User: What surface of the DUF6881 domain-containing protein from Bacillota does this 88-residue minibinder cover?

Target sequence: MNRFEYIKWYWEHSYDNDPIVFFYEVDIENERYATRMTEVYADRRVAPVIEEGFEFVTEAPIPTPDEINTEPEFYAKYITKEEFEAVYHADRYDGDIGFHRKETR

Starting binder sequence: MSAAHMIHVTFLERFIARRLAGNPEAMAEIAELLRRARDDEENLEEILAEILEAAERRGVKGEVLEAMERVFGNRDDAPSRKYRRLIR

Here is the predicted structure of the unmutated complex.
């Protein structure tokens, strides 16, 4: 059984100074609070969120991708631990940063 | 607790923290109110008003309003309707 889930969360917006993709390490044994997270900007810069001295880096539980995907400005999916580790330790993200809204037809 | 509520609190905390990086005392007071908001979906409108009052006292009301607009401004759910009533 895995303790952690890894979620990639896209956010559609037009502000240059806010991240467009979020990555979370979610502790499913501790009410889905995130233990690590990082943010990616439109120019692919990666900025990890560091909360020294705290086990969790979020004040609220992280919803599942199915819950997140009910909102039109968001798209989320599960990713592997390997993908999370690569982006968390990188200065730049070379993966997909495009918004992938689900369409219902 | 609804998924929409969890999403709103997750992003609101994140967006406020980013905008208040230079003002940790304001952020600490607002973070306490955000923890109340997380646990009390029913009273979200009242708690958002308390957050705005704290932000005004700390001179960061514009920053906090911008964060709130990013989270609530384009959504059509109960928390977002509460926010829009608050700012009218």
């Amino acid at each position: 059984m895995n303790r952690f889930e890894y979620i990639k969360w896209y956010w559609e917006h037009s502000y240059d100074n806010d991240p467009i993709v979020f990555f979370y390490e979610v502790d499913i044994e501790n009410e889905r609070y995130a233990t690590r997270m990082t943010e990616v900007y439109a120019d692919r810069r990666v900025a990890p969120v560091i909360e020294e001295g705290f086990e969790f880096v979020t004040e609220a539980p992280i919803p599942t991708p199915d819950e997140i995907n009910t909102e039109p400005e968001f798209y989320a999916k599960y990713i592997t631990k390997e993908e999370f580790e690569a982006v968390y330790h990188a200065d730049r993200y070379d993966g997909d940063i495009g918004f992938h809204r689900k369409e219902t037809r | 607790m609804s998924a929409a509520h969890m999403i709103h609190v997750t992003f609101l905390e994140r967006f406020i923290a980013r905008r208040l990086a230079g003002n940790p005392e304001a952020m600490a007071e607002i973070a306490e109110l955000l923890r109340r908001a997380r646990d009390d979906e029913e009273n979200l409108e009242e708690i958002l008003a308390e957050i705005l009052e704290a932000a005004e006292r700390r001179g960061v009301k514009g920053e906090v309003l911008e964060a709130m607009e990013r989270v609530f401004g384009n959504r059509d759910d109960a928390p977002s309707r509460k926010y829009r009533r608050l700012i009218r």

Advisor: The site spans target strands carrying W9, W11, F22, M37, E39, E51 and F74, loops that include D18 and E59 to P63, and a helical edge at E67. The starting binder, our first reference, cannot be placed on the target with confidence. All structures and binding effects here are computed, not measured in a laboratory.

User: What does R14->K do in the binder's first helix?

Advisor: This mutant scores below the reference. Lysine keeps the positive charge but lacks arginine's broad hydrogen-bonding group. Neither design has a reliable pose, so contacts cannot explain the difference.

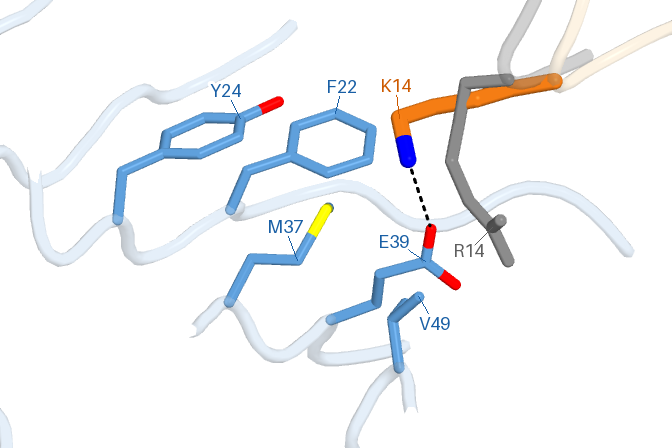
R14->K near target F22, Y24, M37, E39 and V49, with the old side chain gray, the new one orange and target residues blue. Here and below, any dashes link polar atoms that lie close in one sampled model; a bond that most other predictions lack is treated as absent in the text.

User: And D77->K, in a binder loop?

Advisor: Predicted affinity decreases. The replacement turns a negative charge positive, but its partners, if any, are uncertain before and after.

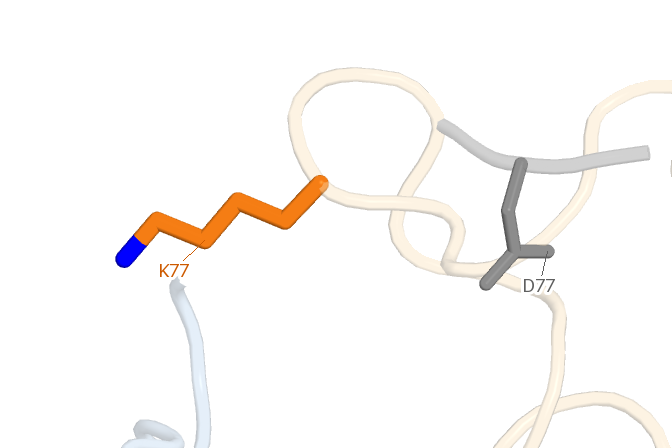
D77->K, with the old binder laid onto the new pose and no target residue close enough to draw.

User: What about R38->Y in helix 2?

Advisor: It scores about level with the reference, so R38 stays. Trading a charge for an aromatic ring leaves the binder's placement unresolved.

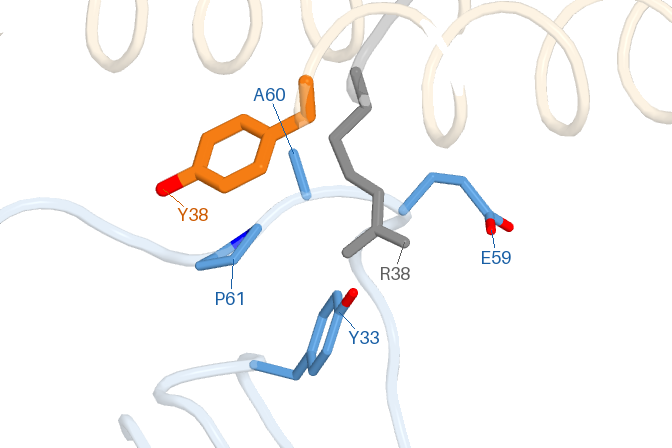
R38->Y near target Y33, E59, A60 and P61.

User: How does R14->W fare?

Advisor: It is computed to be unfavorable. Tryptophan puts a bulky neutral ring on helix 1, but there is no dependable pose to interpret.

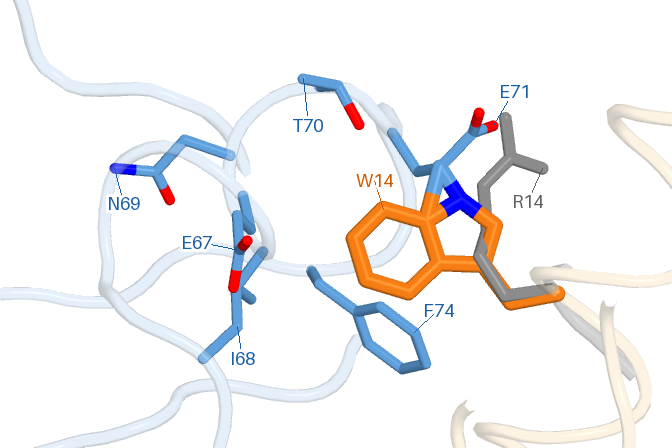
R14->W near target E67, I68, E71 and F74, with the old binder laid onto the new pose.

User: And the loop replacement R75->S?

Advisor: Predicted affinity is essentially unchanged. The docking is uncertain with either the long charged side chain or the small polar one, and the starting design remains the reference.

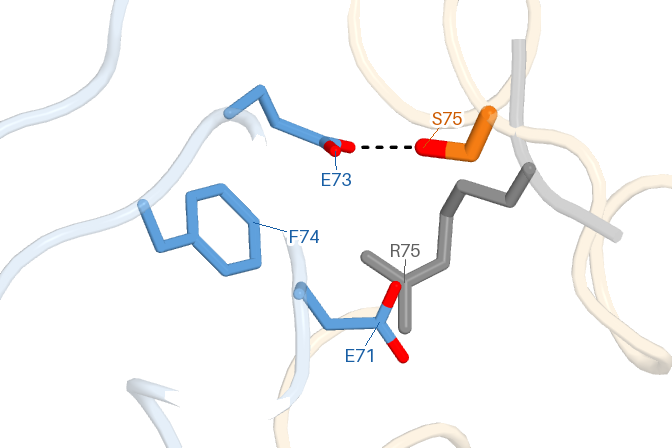
R75->S near target E71, E73 and F74.

User: What happens with A31->R in helix 2?

Advisor: This mutant is predicted to bind more tightly and becomes the reference. Where the alanine version has no settled pose, the binder's R31 forms salt bridges with target E51 and E59. A long positive side chain reaching this acidic pair plausibly helps fix the binder in place.

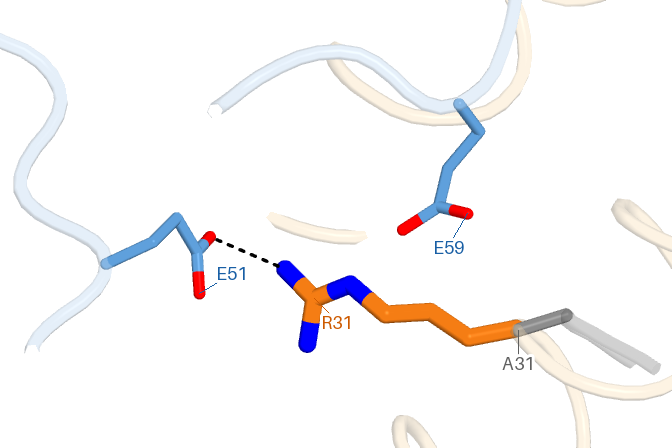
A31->R beside target E51 and E59.

User: What about F15->R in helix 1?

Advisor: Predicted affinity decreases sharply. In the reference, binder F15 rests against target W11 and D18; with arginine, the pose becomes uncertain again. One possible cause is the extra positive charge beside the binder's own R14, R18 and R19.

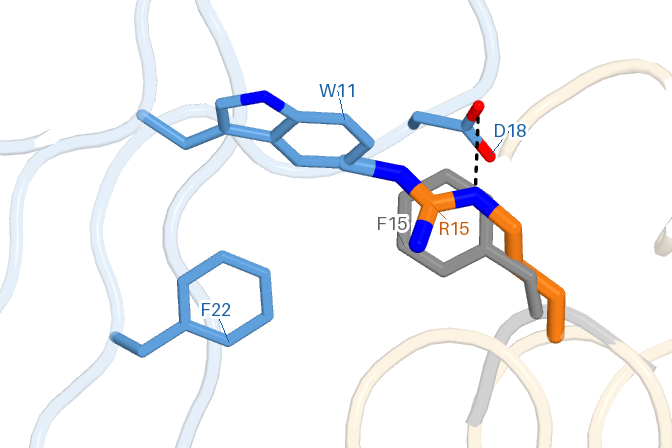
F15->R near target W11, D18 and F22.

User: And T10->Y, on the same helix?

Advisor: It scores far below the reference. Binder T10 only grazes target Y24, A60, P61 and I62, and the tyrosine mutant cannot be placed reliably. The space probably accommodates a small side chain but not a large ring.

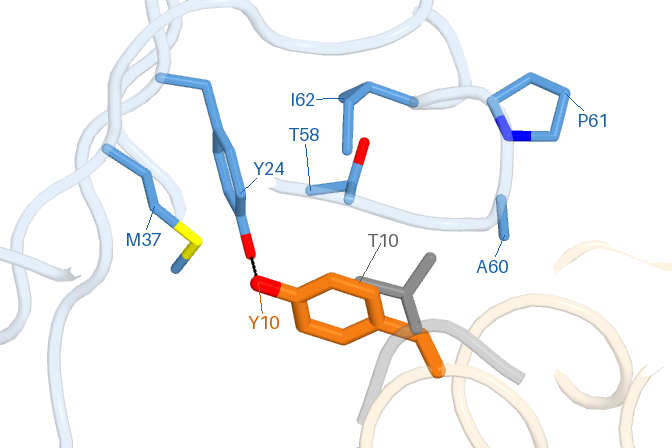
T10->Y among target Y24, M37, A60, P61 and I62.

User: What does F11->L do?

Advisor: It is computed to be roughly neutral, and F11 stays. From helix 1, the phenylalanine nestles against target W9, W11, F22 and F74. Leucine loses W9 but keeps the others, suggesting that a smaller hydrophobic side chain can also serve this aromatic patch.

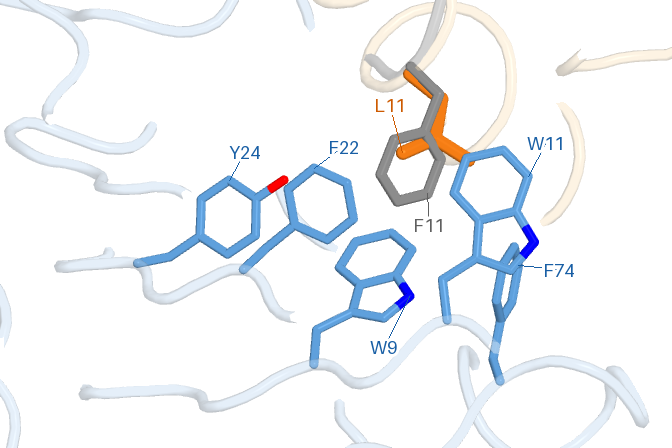
F11->L among target W9, W11, F22, Y24 and F74.

User: How about R18->M, further along helix 1?

Advisor: The mutant is predicted to bind more weakly. Binder R18 makes salt bridges with target D18 and E39 and lies against P19. Methionine keeps only the P19 contact, so the charge appears to matter.

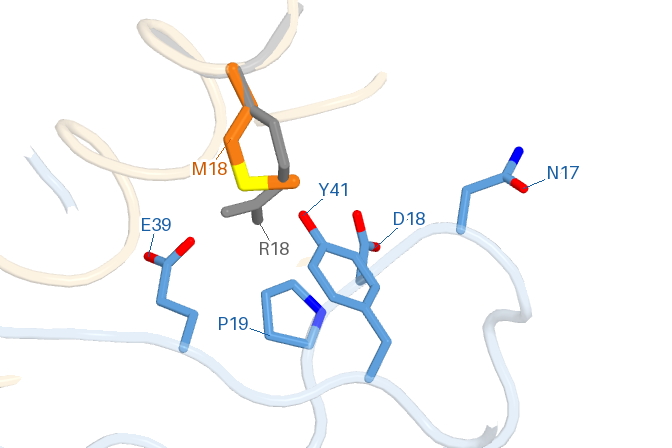
R18->M near target N17, D18, P19, E39 and Y41.

User: And E13->S in helix 1?

Advisor: Predicted affinity increases greatly, making E13->S/A31->R the reference. Binder E13 holds a negative charge close to target E51 and E59. Serine still touches E59, and likely helps by removing that repulsion. Elsewhere, binder V9 and R31 gain packing against target E59, and binder R14 against target E39, while binder F15 loses its contact with target D18.

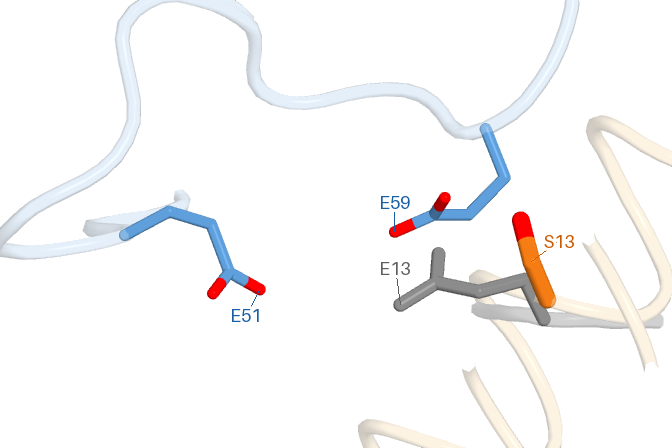
E13->S beside target E51 and E59.

User: What happens with R14->V?

Advisor: It is computed to be strongly unfavorable. In the reference, binder R14 lies along target M37, E39 and V49 and forms a salt bridge with E39. Valine contacts target M37 and F56 but cannot pair with a charge. Binder S13 gains a hydrogen bond to the backbone of target E59, and binder L34 also meets that residue, yet these apparently cannot make up for arginine's reach and charge.

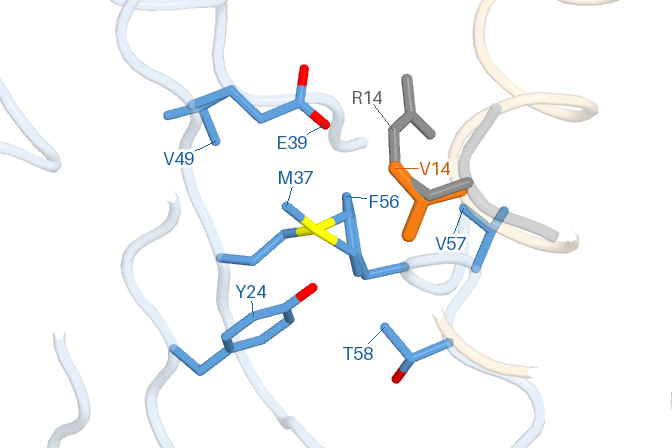
R14->V near target M37, E39, V49 and F56.

User: What about A4->L, near the start of helix 1?

Advisor: It scores above the reference and is carried forward. Binder A4 has no steady target contact, whereas leucine brushes target E71, and binder A3 now meets target P63. Such light contacts do not clearly explain the gain.

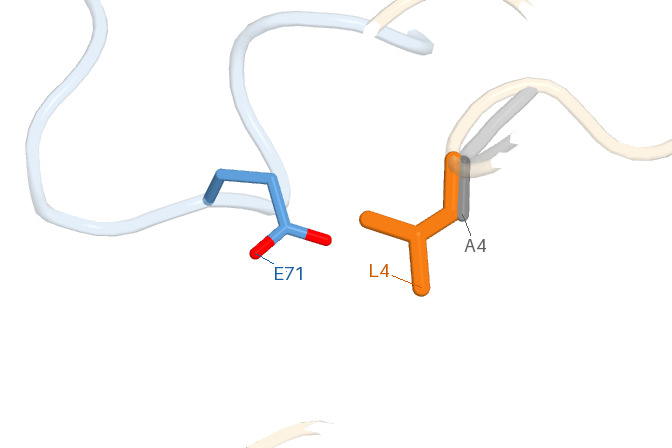
A4->L beside target E71.

User: How does F15->K fare?

Advisor: This mutant is predicted to bind much more weakly. In the current reference, binder F15 sits against target W11, D18 and F22. Lysine keeps W11 and forms a salt bridge with D18, while binder R70 gains a hydrogen bond to target N17. As with arginine here, crowding of positive charges may outweigh what is gained.

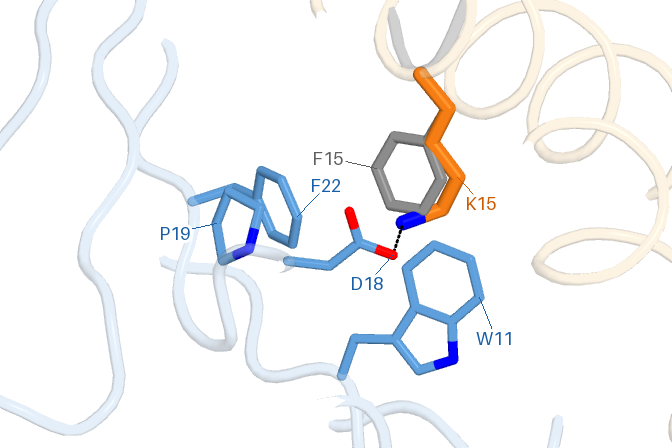
F15->K near target W11, D18, P19 and F22.

User: And R70->M in helix 4?

Advisor: Predicted affinity holds about steady, so R70 stays. The arginine contacts target Y15 and forms a salt bridge with D18. Methionine lies against both and adds target H13, but the bridge goes, as does a hydrogen bond from binder N74 to target Y15. The added packing may offset those losses.

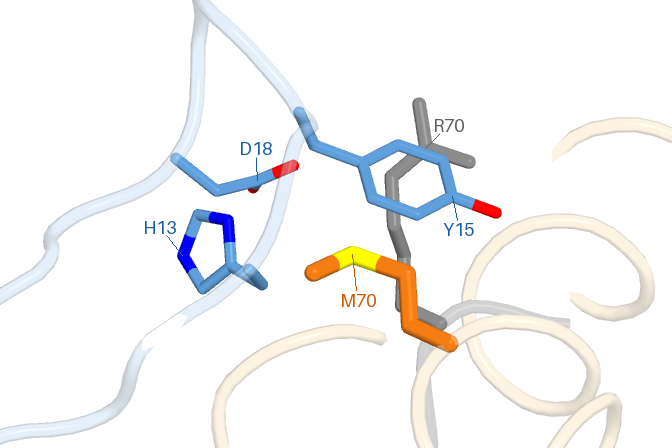
R70->M near target H13, Y15 and D18.

User: What does R18->N do?

Advisor: It scores below the reference. Here binder R18 packs and pairs its charge with target D18, and hydrogen-bonds to the backbone of target N17. The shorter, neutral asparagine offers just a hydrogen bond to target E39. Like methionine, it points to the value of a positive charge at this position.

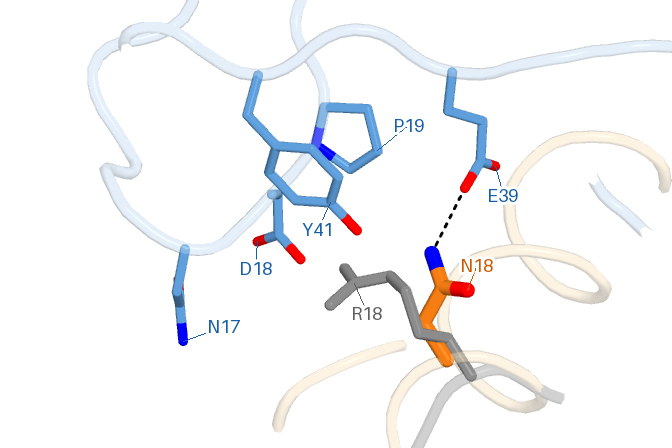
R18->N near target N17, D18, P19, E39 and Y41.

User: And F15->S?

Advisor: The replacement is computed to be favorable, and this mutant becomes the reference. Serine gives up the ring's packing against target W11, D18 and F22, and only skims D18. Binder E66 and R70 gain hydrogen bonds to target N17, while binder A3 loses target P63 and binder N74 loses its hydrogen bond to target Y15. The ring is evidently dispensable, so the trouble with arginine and lysine more likely lies in their length and charge. A small neutral residue may let helix 4 settle against the target's N17 loop.

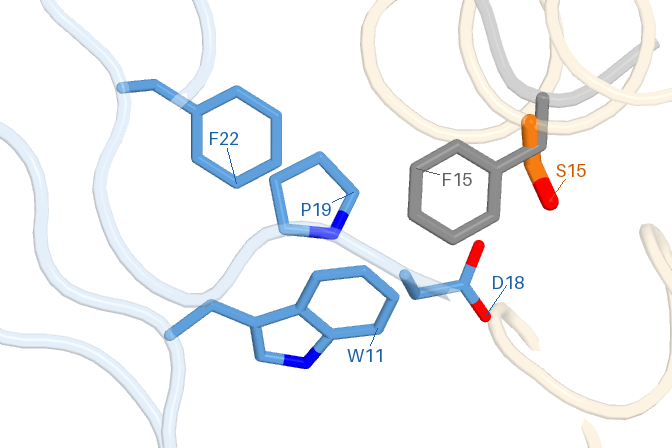
F15->S near target W11, D18, P19 and F22.

User: Which design ranks highest overall?

Advisor: It is A4->L/E13->S/F15->S/A31->R, which scores far above the start and has a confidently predicted interface.

Its sequence: MSALHMIHVTFLSRSIARRLAGNPEAMAEIRELLRRARDDEENLEEILAEILEAAERRGVKGEVLEAMERVFGNRDDAPSRKYRRLIR

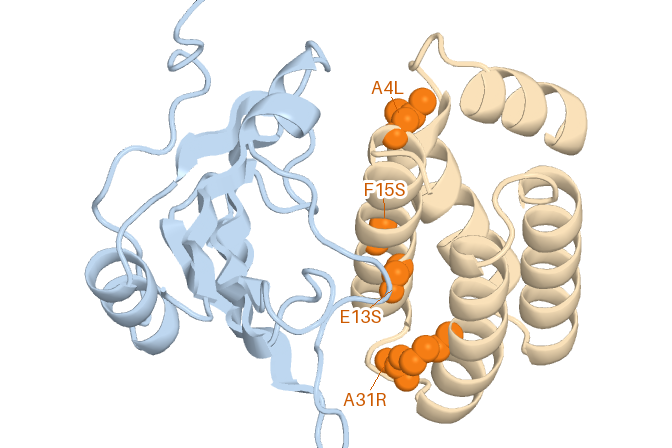
The whole final complex, with the target pale blue, the binder pale orange and the side chains that differ from the start as orange spheres.

User: What does this target want from a binder?

Advisor: The predictions favor a hydrophobic center surrounded by positive charges that reach the target's acidic residues. On binder helix 1, I7 and F11 cover the aromatic patch of target W9, W11, F22 and F74, with leucine tolerated at position 11. Binder M1, M6 and V9 line the target loop from E59 to P63.

Arginine is favored at binder position 14, facing target E39, at 18, facing D18 and E39, and at 31, facing E51 and E59. In the final model, binder R19 and R70 also pair with target D18, binder R35 with target E59, and binder R75 with target E71 and E73. Not every bridge looks essential, since methionine at 70 scores about the same.

The predictions also favor small, neutral serine at binder positions 13 and 15, and leucine at 4 for less clear reasons. They disfavor an acid at 13 beside the target's acidic pair, a bulky ring at 10, a long positive side chain at 15, and giving up the arginine at 14 or 18.